Designing a minibinder against a DUF1090 domain-containing protein

The target was a DUF1090 domain-containing protein from Halomonadaceae.

Target sequence: MKRQWLGYLSLAAVWSVLPLQFSHAADVLCEDKTLNLRQQLEYAQTYDNQQRIRGLQRALQSIEKNCTNERVLAEAAEKVRESEEEVSERELELEHALRDGDEDKIQKRREKLAEEVRELEEHIQELHSLQHRLNE

Starting binder sequence: NLEELRAELIKEMLAFLQAMAESSEEGGGGDSEEAYEKELEALEAYREKLEELRKEEEEAARARA

A model of the two together, with the target as the first chain:
């Protein structure tokens, strides 16, 4: 039994190229972001959207310098927190319009609140997707 | 689990807001003060529930640390 285990440990050297690079040597959330941004860059280049191209190139450069899994999660969590504040603000604005009975403002505030709640849902789903990705 | 409860609450809030907007369009202007008060009560309940869930998540996070 010991001799078979030592044999599979020798095969671990073959792993240095594939699995360790994806799961250990590189932050997987940063690699996922890089792949996504490169796909968006190809799309922007197809339509020759120069402003979008420059923005995507700056984002890719920033990832190369400073990205970690922890930073990606923190940024996603911050977006959730900021979005919760926006929902709270829009909700209070709708409540105020309801107390005033201003039908035009009520309708506008309902639309704004629904928009912010959808954005909050999207940010929560993104955060949970990132957390789930790390547990794969 | 708190994440599922939060997601369900958000879905309920979106459905509620859409129903209110559709009801106002069909019923025309001049909804009763009673209807506005009920909408206000629902919104306040959603806000309180979201705050409660946030506090519970923070407490659970401290307990794990």
């Amino acid at each position: 039994m010991k001799r078979q285990w030592l044999g599979y440990l020798s095969l671990a050297a073959v792993w240095s190229v594939l699995p360790l690079q994806f799961s250990h040597a590189a932050d997987v959330l940063c690699e996922d972001k890089t792949l996504n941004l490169r796909q968006q860059l190809e799309y922007a280049q197809t339509y020759d959207n120069q402003q979008r191209i420059r923005g995507l190139q700056r984002a890719l450069q920033s990832i190369e310098k400073n990205c970690t899994n922890e930073r990606v999660l923190a940024e996603a969590a911050e977006k959730v927190r900021e979005s919760e504040e926006e929902v709270s603000e829009r909700e209070l604005e709708l409540e105020h319009a309801l107390r005033d009975g201003d039908e035009d403002k009520i309708q506008k505030r309902r639309e704004k609140l629904a928009e912010e709640v959808r954005e909050l849902e999207e940010h929560i789903q993104e955060l949970h997707s990132l957390q789930h990705r790390l547990n794969e | 689990n708190l994440e599922e409860l939060r997601a369900e609450l958000i879905k309920e809030m979106l459905a509620f807001l859409q129903a209110m907007a559709e009801s106002s369009e069909e019923g025309g202007g001049g909804d009763s003060e009673e209807a506005y008060e009920k909408e206000l009560e629902a919104l306040e309940a959603y806000r309180e529930k979201l705050e409660e869930l946030r506090k519970e998540e923070e407490e659970a996070a401290r307990a794990r640390a």

Every structure and binding outcome here was computed, not measured.

The first trial put leucine in place of the binder's Lys11 and tyrosine in place of both Leu17 and Leu40. The complex was predicted to be far looser than with the starting design, which remained the current lead. Leu17, on the binder's first helix, had rested against target Leu113 and Ala114, and Leu40, on the second, against target Glu95, Leu98 and Arg99. The tyrosines may have been too bulky, but the variant could not be placed reliably.

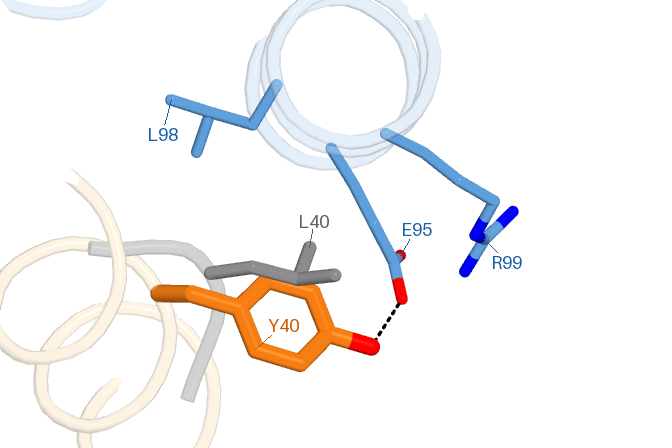
Tyrosine (orange) in place of binder Leu40 (gray), with target Glu95, Leu98 and Arg99 (blue). These views use one predicted model apiece and draw its polar contacts as dashes; the text goes by what most predictions agree on, which may be fewer bonds.

Trial 2 put phenylalanine in place of Arg6, proline in place of Met13 and isoleucine in place of Leu14. Of the two designs, the current lead was predicted to bind far better. Arg6 had formed a salt bridge with target Glu84, while Met13 and Leu14 had both covered target Val117. No dependable binding arrangement emerged. Proline, which disrupts helices, was a plausible culprit but was not tested alone.

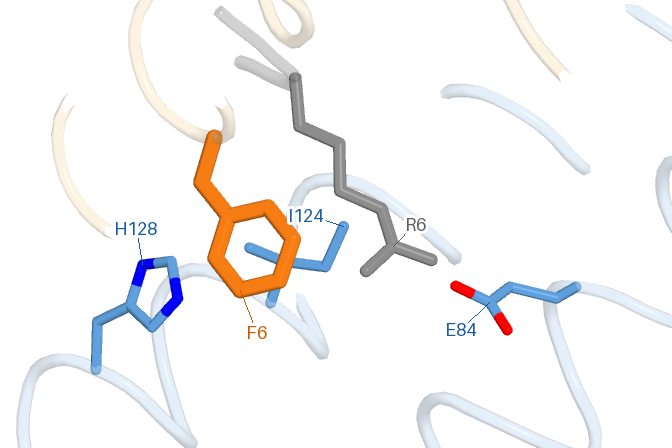
Phenylalanine in place of binder Arg6, overlaid on the earlier pose, with target Glu84, Ile124 and His128.

In trial 3, with aspartate in place of Leu40, the target was predicted to be engaged far worse than by the current lead. The binder's position became uncertain. Aspartate probably gave up leucine's nonpolar contact with target Leu98 while bringing a negative charge near target Glu95.

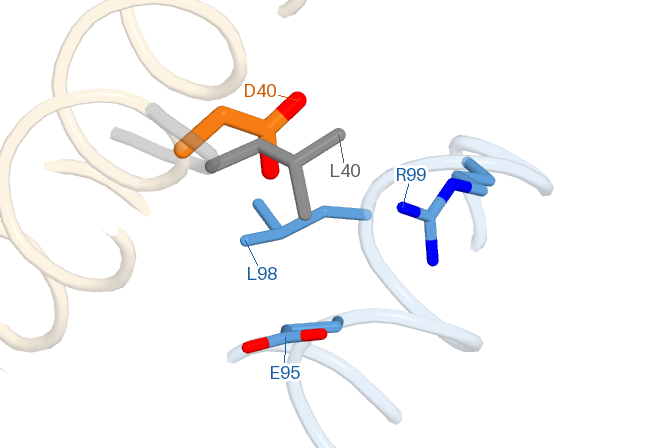
Aspartate in place of binder Leu40, overlaid on the earlier pose, with target Glu95, Leu98 and Arg99.

Trial 4 put isoleucine in place of Glu25, and the takeaway was that predicted binding held about steady. This first-helix glutamate had made no lasting contact, and isoleucine only grazed target Gln107, suggesting a peripheral position. The mutation was not kept.

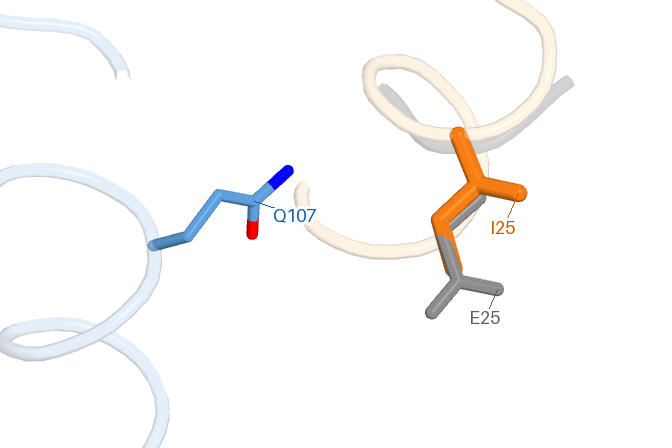
Isoleucine in place of binder Glu25, with target Gln107.

For trial 5, our model estimated that isoleucine in place of Leu40 boosted binding, and this variant became the current lead. Isoleucine met the same target residues as leucine: Glu95, Leu98 and Arg99. The contacts therefore did not explain the gain, though a nonpolar side chain branching closer to the backbone may have fitted more snugly.

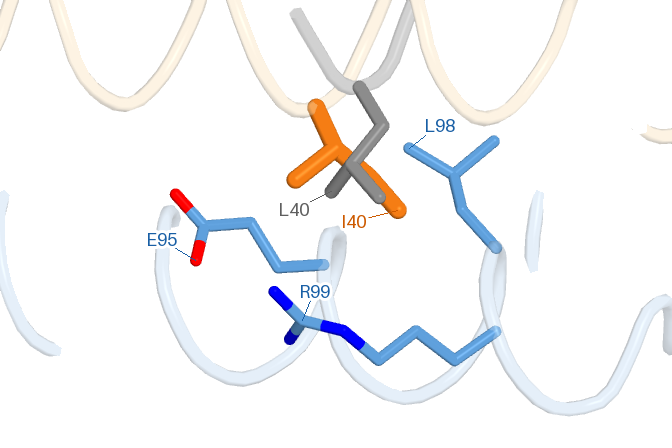
Isoleucine in place of binder Leu40, with target Glu95, Leu98 and Arg99.

Trial 6 put glutamate in place of Ala21, lysine in place of Glu39 and isoleucine in place of Glu44. The modelled complex was far looser than with the current lead. On the second helix, Glu39 and Glu44 had formed salt bridges with target Arg110 and Arg99, respectively, and Ala21 had brushed Arg110. The variant sat differently, with Glu21 and Lys39 lacking stable partners and Ile44 just reaching target Glu121. Losing both bridges may have helped dislodge it.

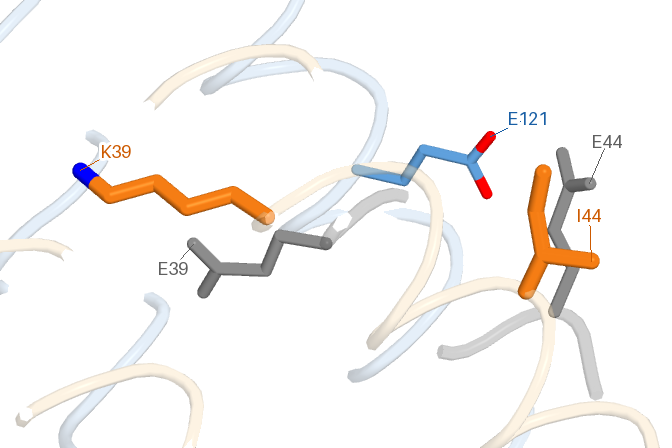
Lysine and isoleucine in place of binder Glu39 and Glu44, with target Glu121 and the old binder overlaid on the new pose.

Trial 7 put lysine in place of both Glu3 and Arg47, and aspartate in place of Leu17. Between this variant and the current lead, the prediction strongly favored the lead. Glu3 had hydrogen-bonded to target His128, and Arg47 had paired with target Glu95. The variant found no convincing placement. A charge facing the target's nonpolar Leu113 and Ala114 could have made Asp17 costly, though the lysines may have contributed.

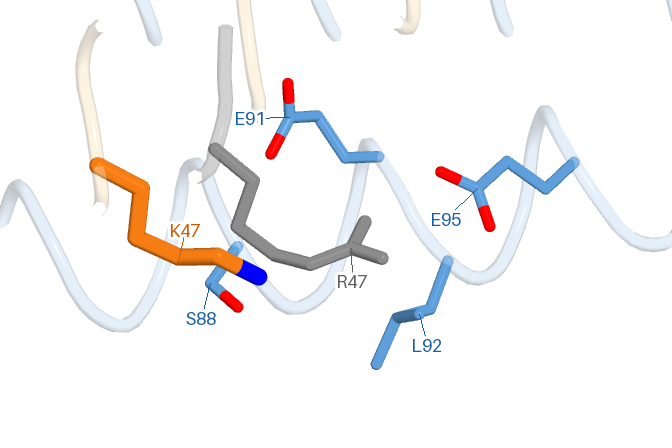
Lysine in place of binder Arg47, overlaid on the earlier pose, with target Ser88, Glu91, Leu92 and Glu95.

Trial 8 put valine in place of Ile10, asparagine in place of Lys11 and glutamine in place of Glu44. With these mutations, predicted engagement was far worse than with the current lead. Ile10 had lain against target Val117, Leu120 and Glu121, and Lys11 had skimmed Glu121. Valine and asparagine both favor helices less than the residues they replaced, and neutral glutamine could not keep the salt bridge to target Arg99. Without a trustworthy structure, the cause stayed open.

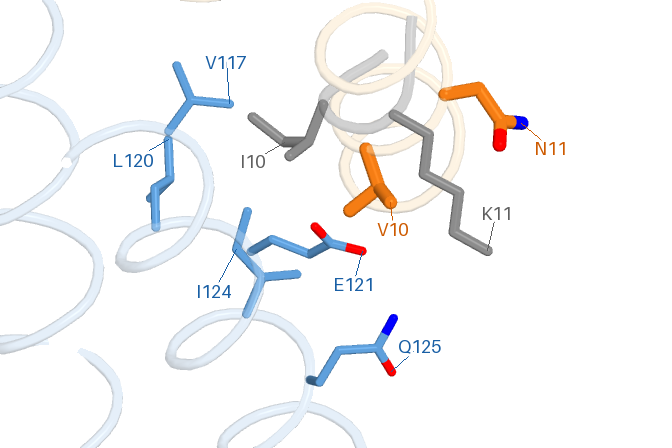
Valine and asparagine in place of binder Ile10 and Lys11, with target Val117, Leu120, Glu121, Ile124 and Gln125.

Trial 9 put leucine in place of Glu3, alanine in place of Ile10 and arginine in place of Tyr36. The upshot was that predicted binding improved, and all three joined Ile40 in the current lead. Position 3 traded a hydrogen bond to target His128 for broader contact with Ile124, Leu127 and His128, a largely nonpolar patch suited to leucine. The smaller Ala10 touched only target Glu121. Arg36 lost tyrosine's contact with target Ile106 but stayed against Leu98 and Gly101, adding a hydrogen bond to the Leu98 backbone. Binder Glu4, Lys11 and Met13 also settled against target His128, Glu121 and Leu113, respectively. No single mutation could be credited.

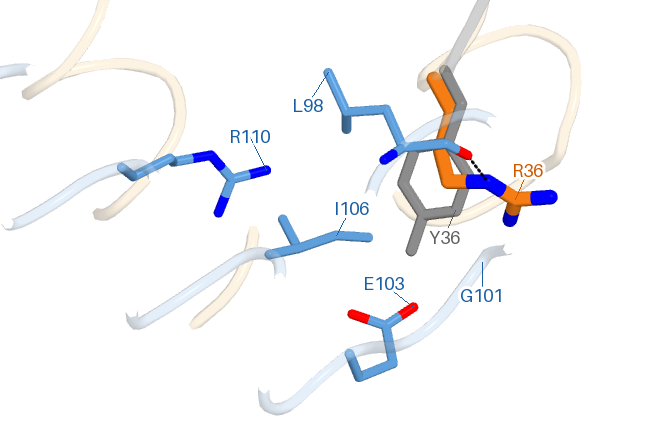
Arginine in place of binder Tyr36, with target Leu98, Gly101, Glu103, Ile106 and Arg110.

For trial 10, our model estimated that lysine in place of Leu17 greatly diminished binding relative to the current lead. Lysine let go of target Leu113 and Ala114, and the binder shifted. Its Phe16 and Ser23 found new partners, but Leu3 lost its whole patch. The nonpolar surface opposite position 17 apparently could not accommodate a charge.

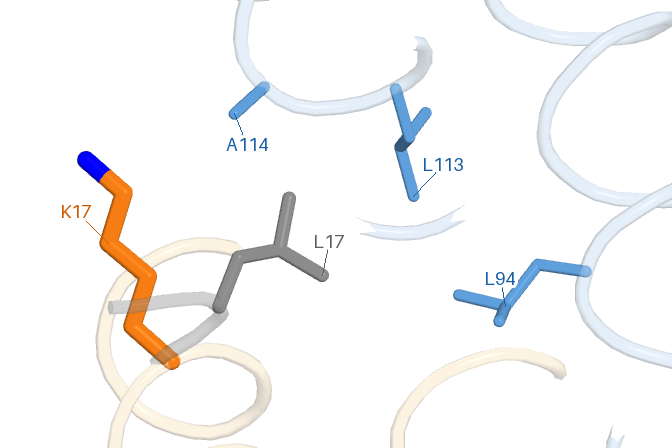
Lysine in place of binder Leu17, with target Leu94, Leu113 and Ala114.

Trial 11 put aspartate in place of Ala10, asparagine in place of Leu17 and valine in place of Leu50. The complex was expected to be far looser than with the current lead. The binder shifted, leaving Asp10 and Asn17 without lasting contacts, and position 50 moved from target Leu120 to Glu84. Aspartate may have been repelled by target Glu121, and polar asparagine was probably a poor match for target Leu113.

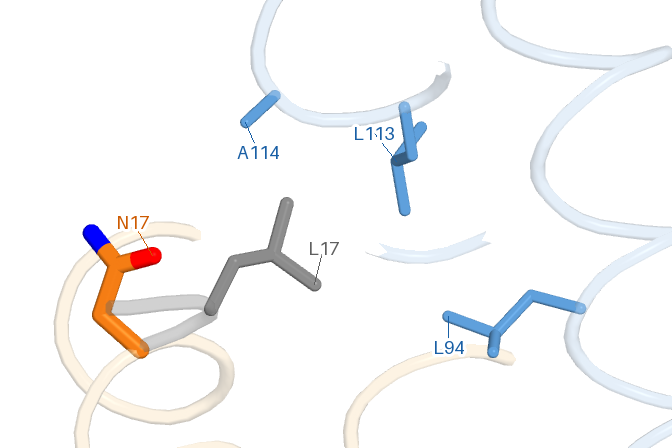
Asparagine in place of binder Leu17, with target Leu94, Leu113 and Ala114.

Trial 12 put glutamate in place of Arg6, glutamine in place of Lys11 and phenylalanine in place of Met20. Of this variant and the current lead, neither was the clearly better predicted binder, so the lead stayed. Glu6 turned the salt bridge with target Glu84 into a meeting of like charges, and Phe20 made only faint contact with target Arg110. Meanwhile, Gln11 gained a hydrogen bond to target Glu121. Either gains offset losses, or these contacts mattered little.

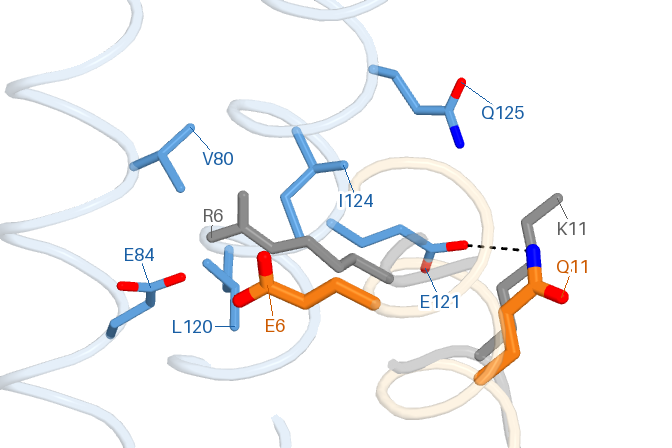
Glutamate and glutamine in place of binder Arg6 and Lys11, with target residues including Glu84, Glu121 and Ile124.

Trial 13 put glutamine in place of Met20, leucine in place of Ile40 and tyrosine in place of Leu43. With these in place, the target was predicted to be engaged far worse than by the current lead. Met20 had leaned on target Arg110, and Leu43 on target Glu91 and Leu94. The variant's own contacts could not be established. Restoring Leu40 reversed an earlier gain, and tyrosine may have crowded the space that Leu43 had filled.

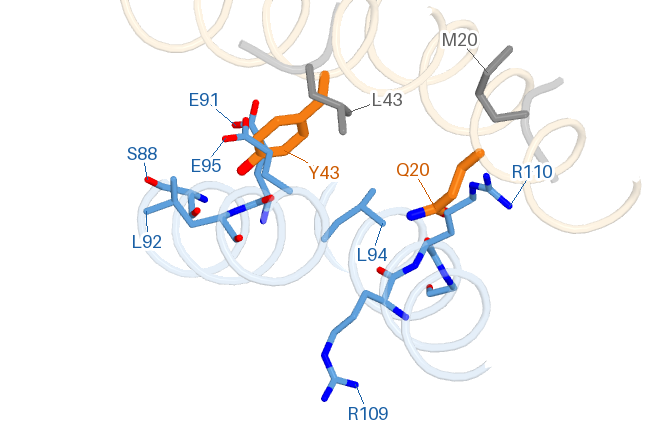
Tyrosine and glutamine in place of binder Leu43 and Met20, overlaid on the earlier pose, with target residues including Glu91, Leu94 and Arg110.

Trial 14 put leucine in place of Glu39, and the takeaway was that predicted binding deteriorated sharply from the current lead. Leucine preserved the contact with target Leu98 but lost the salt bridge to target Arg110. Binder Ser24 also lost its hydrogen bond to that arginine, suggesting that the glutamate had supported a small polar network.

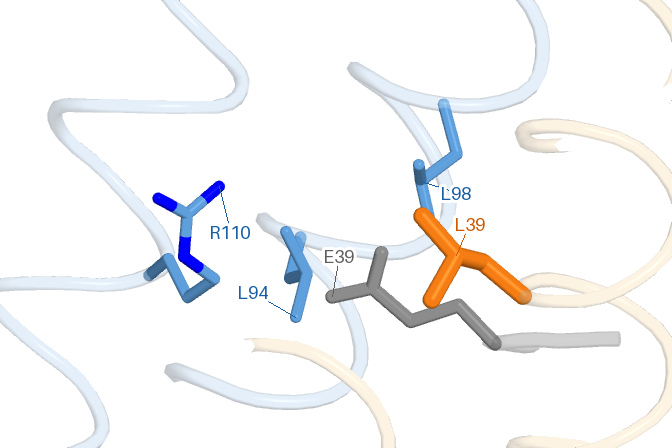
Leucine in place of binder Glu39, with target Leu94, Leu98 and Arg110.

For trial 15, our model estimated that alanine in place of Ser23 left binding about the same, and the current lead stayed. Neither side chain at this first-helix position consistently reached the target, so there was probably little to gain or lose.

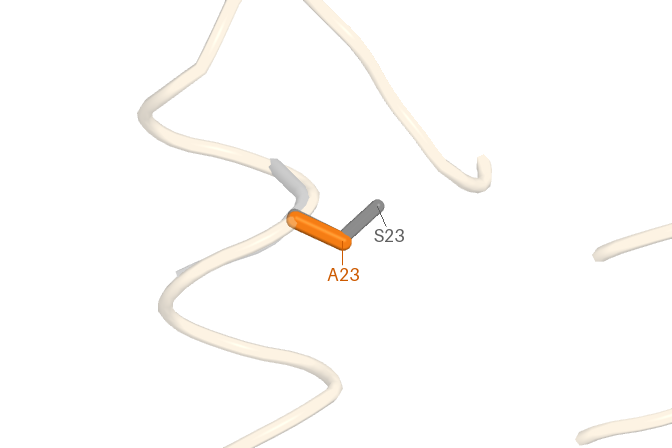
Alanine in place of binder Ser23, with no target residue near enough to draw.

Trial 16 put tyrosine in place of Arg6 and phenylalanine in place of both Glu39 and Leu50. The complex was predicted to be about as tight as with the current lead, which was retained. Tyr6 hydrogen-bonded to target Glu84 and lay against Val80 and Ile124, while Phe39 and Phe50 kept the contacts with target Leu98 and Leu120. The salt bridge to target Arg110 vanished again, yet binder Leu17 and Ala21 now pressed against that arginine, and Met20 reached target Leu94. The added packing may have compensated for the missing bridge.

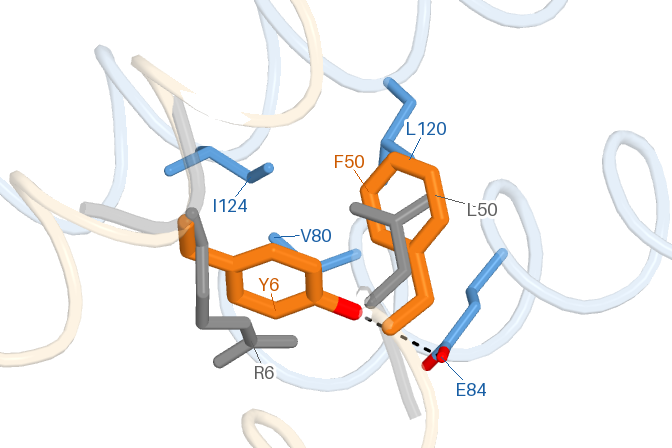
Tyrosine and phenylalanine in place of binder Arg6 and Leu50, with target Val80, Glu84, Leu120 and Ile124.

The best design overall came from trial 9. It carried leucine in place of Glu3, alanine in place of Ile10, arginine in place of Tyr36 and isoleucine in place of Leu40. It was predicted to bind far better than the starting design, with a confidently modelled interface.

Final binder sequence: NLLELRAELAKEMLAFLQAMAESSEEGGGGDSEEAREKEIEALEAYREKLEELRKEEEEAARARA

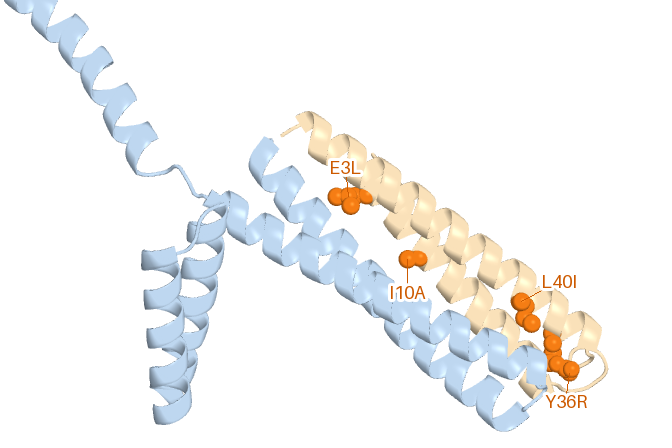
The final complex, with the target in pale blue, the binder in pale orange and side chains that differ from the start as orange spheres.

Against this target, the predictions favored two helices presenting nonpolar side chains, flanked by charged and polar contacts. On the binder's first helix, they favored leucine at 17 against target Leu113 and Ala114, alongside Met13 and Leu14. On the second, they preferred isoleucine to leucine at 40, with Leu43 and Leu50 extending the nonpolar face and Glu39 pairing with target Arg110. Leucine at 3, a small alanine at 10 and a hydrogen-bonding arginine at 36 were favored as a set. Binder positions 23 and 25 tolerated the changes tried, and the Arg6 salt bridge was dispensable in some combinations.

The predictions argued most directly against lysine at binder position 17, aspartate at 40, and removing the charge at 39 without compensating contacts. Proline in the first helix and loss of the salt bridge from Glu44 to target Arg99 also looked worth avoiding, though both were seen only alongside other mutations.